Biochemist: The target is an HNH nuclease domain-containing protein from Bacteroidota: MIKGKNKSFWNEEWKLLVLKNADEKYKYKISNYGRIVSFTKDSENGQLLKLISSQGYKALQYKDKNRKVLSNYIHRLVAEYFLDPPLENQNIVMHIDYNRTNNYYQNLKWGTHRERFDHWKKFKSDWFDNKKQEKPSYSKLTESQVKLLKKKLLDPNRRTRLKIIARQFGVSEMQLHRIKTGENWGHIKV

The starting nanobody, numbered sequentially like the target, is: EVQLVESGGGLVQPGRSLTLSCAASGFTVRGNQVGWYRQAPGKQRELVAAIKGPRIRYADSVKGRFTISRDNAKNSIYLQMNSLRPEDTALYYCALREFSSYSTLGGVKTYWGQGTQVTVSS

Structural biologist: All the structures and outcomes here are computed predictions, not measurements, and real binding may differ.

Biochemist: Does R55F with Y102F improve the nanobody's binding?

Structural biologist: No, a regression is predicted, so the start remains the parent, the design we build on. CDR2 loses a charge and CDR3 a hydroxyl, but neither design is placed reliably enough for contacts to explain the result.

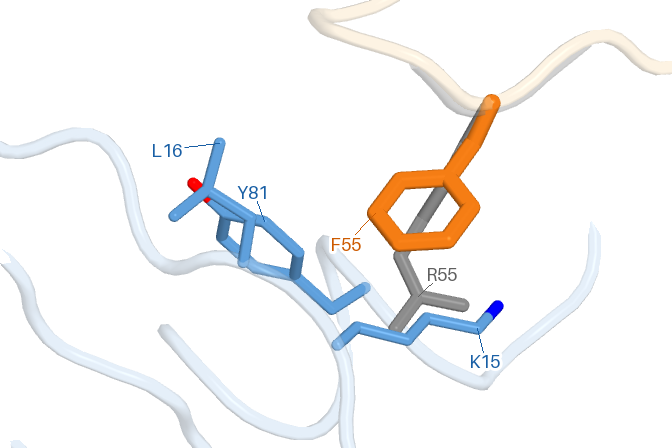
R55F near target K15, L16 and Y81, with the old binder overlaid on the new pose (old side chain gray, new orange, target blue). These views use one predicted model apiece and draw its polar contacts as dashes; only those that persist from model to model count as bonds in the text.

Biochemist: What's the likely effect of Y102M?

Structural biologist: Likely a gain in binding, and this becomes the parent. The nanobody now takes a credible pose, with M102 against target L70. A flexible, nonpolar side chain may suit that leucine better than a ring.

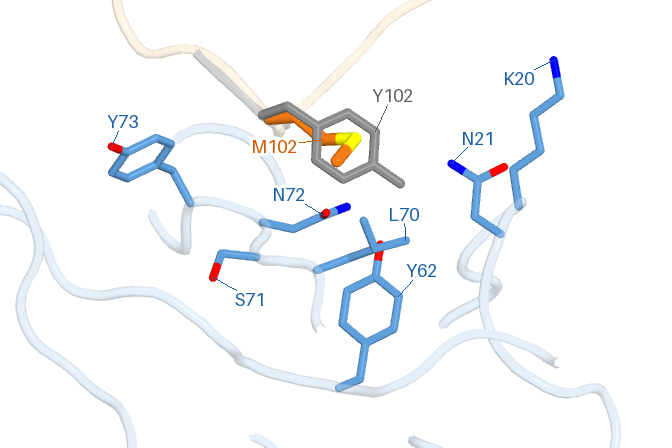
Y102M near target Y62, L70 and Y73.

Biochemist: Give me a call on G53N: keep, cut, or indifferent?

Structural biologist: Indifferent; predicted binding is flat, and the parent stays. Neither residue makes a consistent target contact from this CDR2 position.

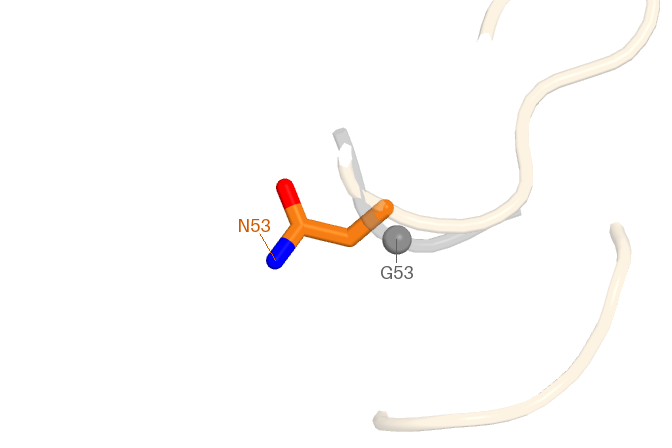
G53N, with no target residue close enough to draw.

Biochemist: Is E98D with M102R an improvement?

Structural biologist: No, a large predicted regression, with no reliable pose. The parent's E98 forms a salt bridge with target K20, and its M102 meets target L70. Shortening the acid or putting a charge beside leucine could each be responsible.

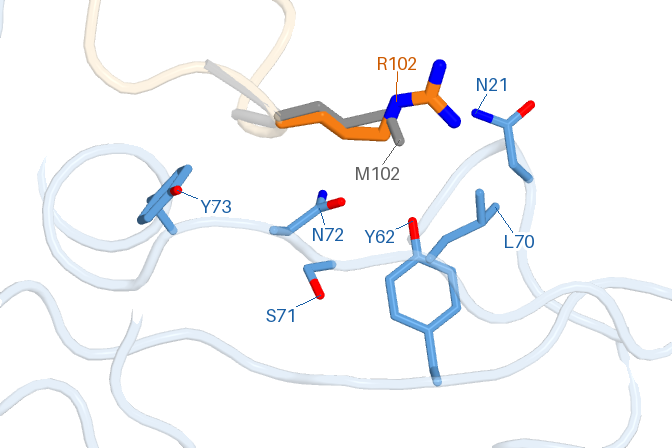
M102R near target N21, Y62 and L70.

Biochemist: What should I expect from T104D with V108H?

Structural biologist: Likely a large loss in binding. In the parent's CDR3, T104 rests against target Y57 and Y73, and V108 against target N91. The variant's placement is uncertain. An acid may sit poorly among those rings, though the bulkier histidine could also matter.

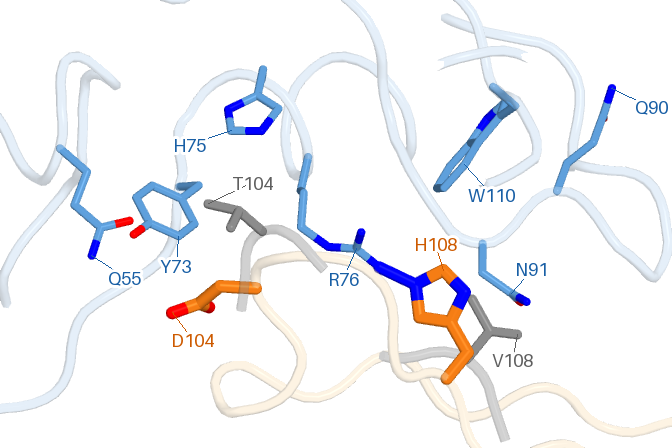
T104D and V108H near target Y73, H75 and N91.

Biochemist: Keep, cut, or indifferent on S100A with M102L?

Structural biologist: Cut; predicted binding worsens sharply, and the pose becomes unreliable. The parent has a backbone hydrogen bond from S100 to target R76, and M102 on target L70. This step cannot separate losing the hydroxyl from branching the neighbouring hydrophobe.

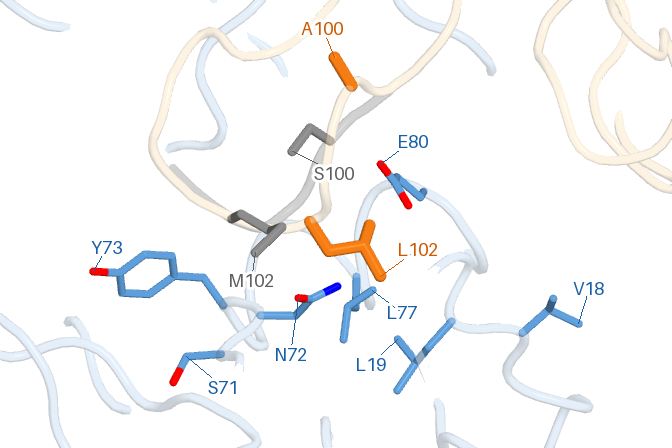
S100A and M102L overlaid on the earlier pose, near target N72, Y73 and L77.

Biochemist: Does F99V improve binding?

Structural biologist: No, it is predicted to be far worse. The nanobody's F99 lies against target E80, P86 and W110. Valine is probably too small to span that surface, and no dependable pose remains.

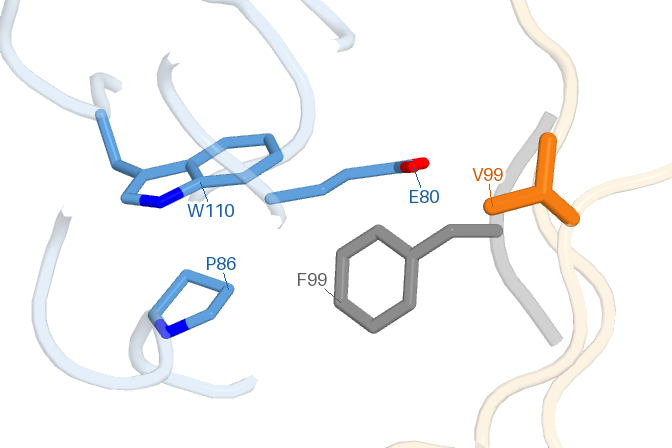
F99V overlaid on the earlier pose, beside target E80, P86 and W110.

Biochemist: What's the likely effect of P54G with T104I?

Structural biologist: An expected gain in binding, and both changes enter the parent. I104 keeps threonine's contacts with target Y57 and Y73, adding Q55 and a backbone hydrogen bond to H75. In CDR2, P54 only grazes target K15, and glycine has no regular partner.

A backbone hydrogen bond to target R76 passes from nanobody S103 to L105, which also reaches target R116, and nanobody R55 escapes the like charge of target K15. Better nonpolar coverage and a freer CDR2 could both contribute.

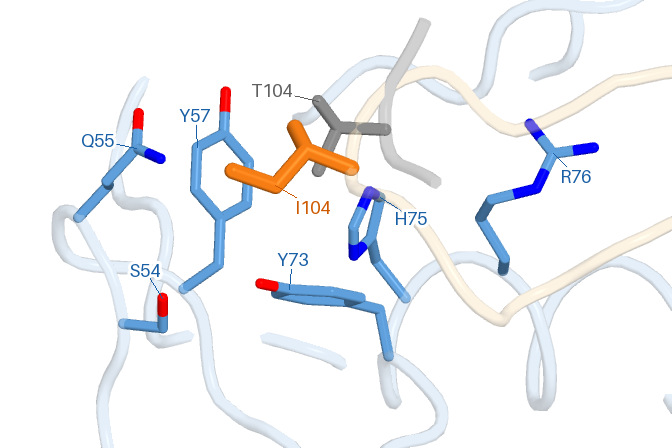
T104I among target Q55, Y57, Y73 and H75.

Biochemist: Your call on R55W?

Structural biologist: Cut; modelled binding worsens. The parent's R55 runs along target F82, L83 and D84, hydrogen bonding to the F82 backbone and forming a salt bridge with D84. Tryptophan lies against target K15 and P85 instead. Other contacts shift, and nanobody K52 gains a salt bridge with target E80, apparently too little compensation.

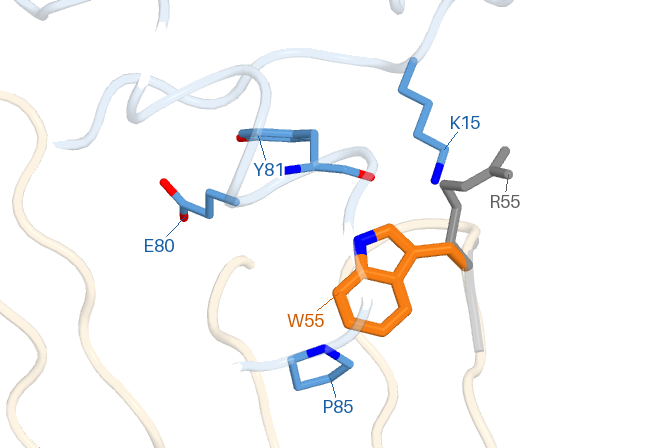
R55W near target K15 and P85, with the old binder overlaid on the new pose.

Biochemist: Is R55T with I104T an improvement?

Structural biologist: No, a large regression is predicted. T55 gives up arginine's bonds to target F82 and D84 and merely brushes K15. T104 keeps the target's tyrosines and H75 but loses Q55, while nanobody L105 loses its bond to target R76. Both changes plausibly cost something.

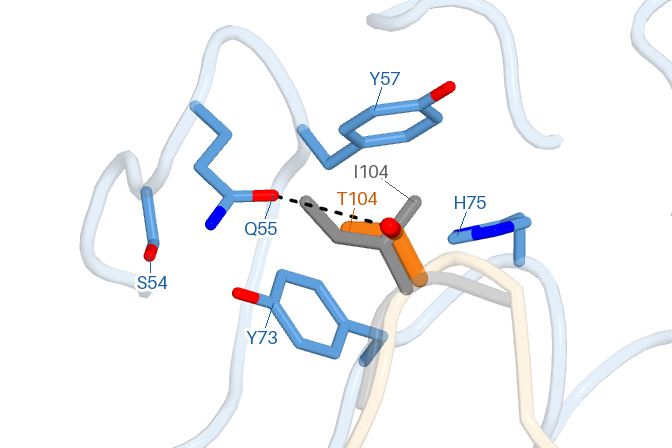
I104T near target Q55, Y57 and Y73.

Biochemist: What is I51V likely to do?

Structural biologist: Likely no real change, so the parent keeps isoleucine. Either side chain only skims target P85 from CDR2. Nanobody R55 loses some packing against target D84, with no evident penalty.

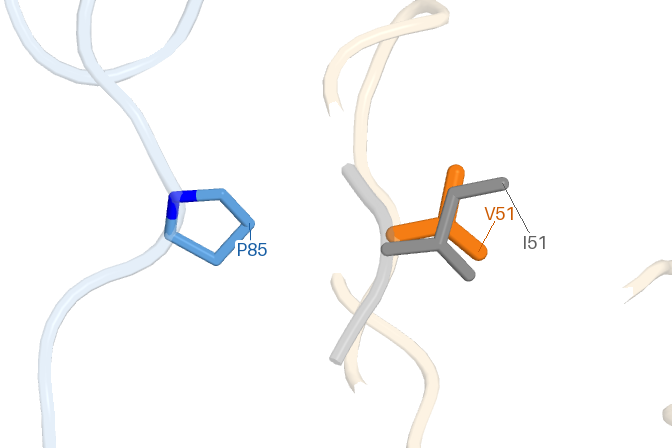
I51V beside target P85.

Biochemist: Keep, cut, or indifferent on M102L alone?

Structural biologist: Indifferent; expected binding is flat, and methionine stays. Leucine trades firm contact with target L70 for light touches there and at N21, S71, N72 and Y73. That suggests S100A is the costly change in the earlier pair, although the parent differs.

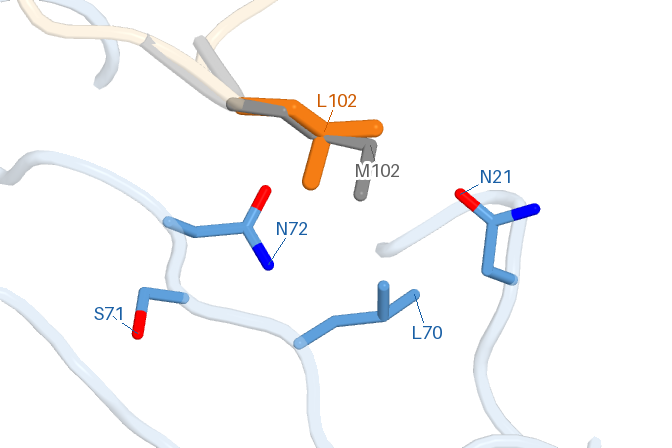
M102L near target N21, L70, S71 and N72.

Biochemist: Does Q33L with G53N improve binding?

Structural biologist: Yes, a predicted improvement, giving a new parent. In CDR1, glutamine meets only target P85, while leucine covers P85 and P86, a good chemical match for their nonpolar rings. Unlike glycine, N53 makes a backbone hydrogen bond to target K15, bonds to the E80 backbone and leans on Y81. G53N alone is neutral on an earlier parent, so its contacts may depend on nanobody L33 or G54. Neither change can take sole credit.

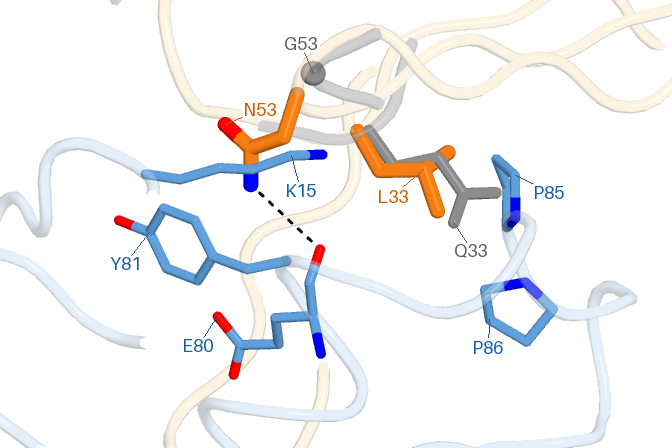
Q33L and G53N with target K15, E80, Y81, P85 and P86.

Biochemist: What's the likely effect of L33V with I56F?

Structural biologist: Likely a loss in binding. Valine leaves target P86 and hardly reaches P85, and nanobody N53 loses target E80 and Y81. Either residue at nanobody position 56 just grazes target D84 and P85, so I suspect the shorter valine, though it isn't isolated.

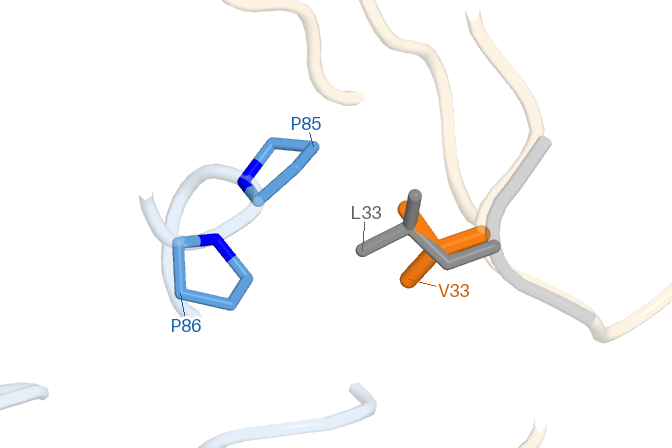
L33V beside target P85 and P86.

Biochemist: Give me a call on S103N with I104D.

Structural biologist: Cut; predicted binding falls steeply, with no trustworthy pose. The parent's S103 only brushes target Y73 and R76, whereas its I104 nestles against target Q55, Y57 and Y73. Both variants with D104 fare badly, suggesting this patch disfavors an acid, but each carries another change.

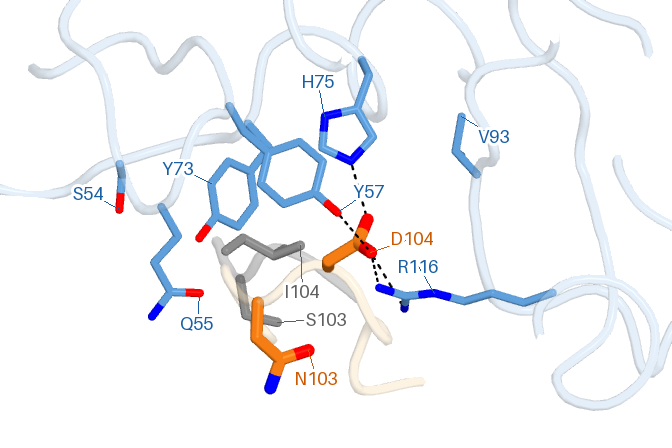
S103N and I104D near target Q55, Y57, Y73 and H75.

Biochemist: Is S100R with M102D an improvement?

Structural biologist: No, a large computed regression. R100 retains the backbone bond to target R76, but D102 abandons target L70 for faint contacts with S71, N72 and Y73. Nanobody N53 also loses its hydrogen bonds, and L105 its contact with target I92. Charge at 102 or bulk at 100 may unsettle the fit.

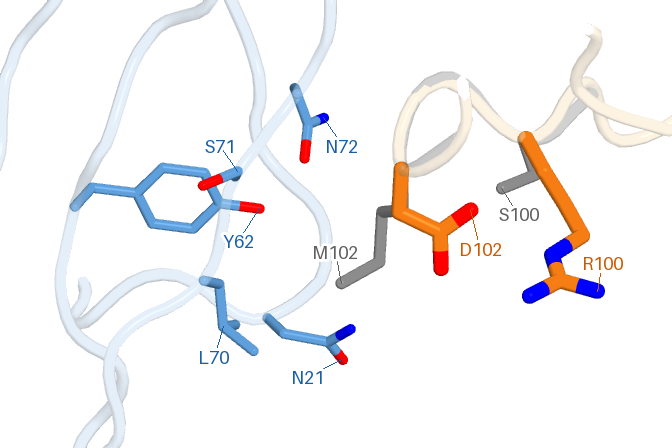
S100R and M102D near target L70, S71 and N72.

Biochemist: What should I expect from R57H?

Structural biologist: Likely a large loss in binding. In CDR2, R57 lies against target P85 and hydrogen bonds to its backbone. Histidine contacts target D84 and P85 without that bond. Nanobody L33, L47 and A50 lose target P86, L87 and P85 respectively, and nanobody R55 nears the positive target K15. New bonds from nanobody R55 and R97 to the target backbone seem unable to compensate.

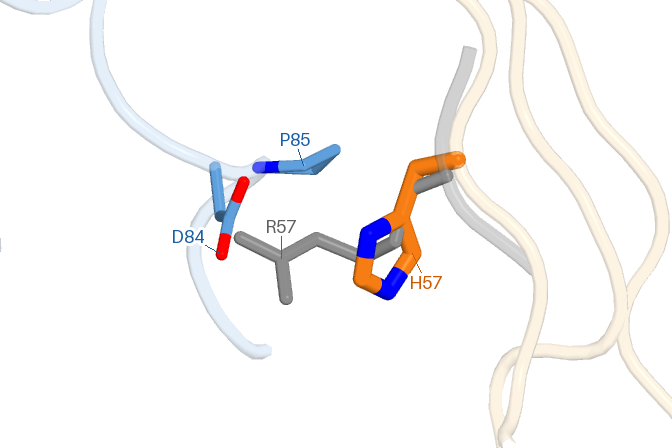
R57H beside target D84 and P85, with the old binder overlaid on the new pose.

Biochemist: Which design ranks best overall?

Structural biologist: The one carrying Q33L, G53N, P54G, Y102M and T104I. It is predicted to bind far better than the start, with moderate confidence in its interface: EVQLVESGGGLVQPGRSLTLSCAASGFTVRGNLVGWYRQAPGKQRELVAAIKNGRIRYADSVKGRFTISRDNAKNSIYLQMNSLRPEDTALYYCALREFSSMSILGGVKTYWGQGTQVTVSS

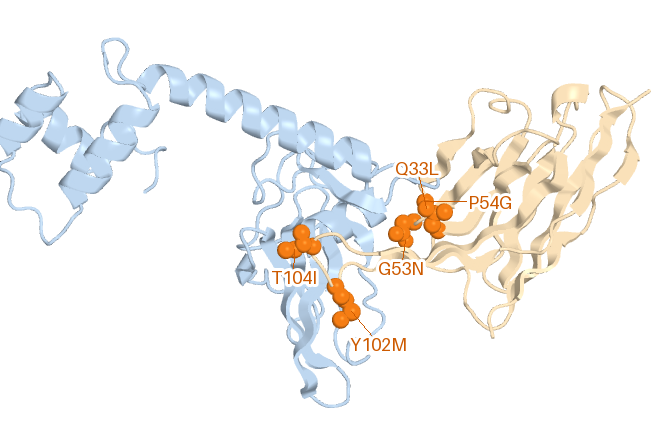
The final complex, target pale blue and binder pale orange, with side chains that differ from the start as orange spheres.

Biochemist: What does this target want from a binder?

Structural biologist: The predictions favor nonpolar side chains in CDR3: aromatic F99 against target P86 and W110, methionine or leucine at 102 near target L70, and I104 against target Y57 and Y73. Alongside them, nanobody E98 pairs with target K20, and S100 and L105 make backbone bonds to target R76.

Along the target's E80 to P86 stretch, they favor a nanobody with L33 over the prolines, N53 making hydrogen bonds, and long, basic arginines at 55 and 57 reaching target D84 and the nearby backbone.

They argue against shrinking the nanobody's F99 or replacing either arginine. Less certainly, since the evidence comes from paired changes, they also disfavor charge at 102, an acid at 104, a shorter side chain at 33 and replacing serine at 100.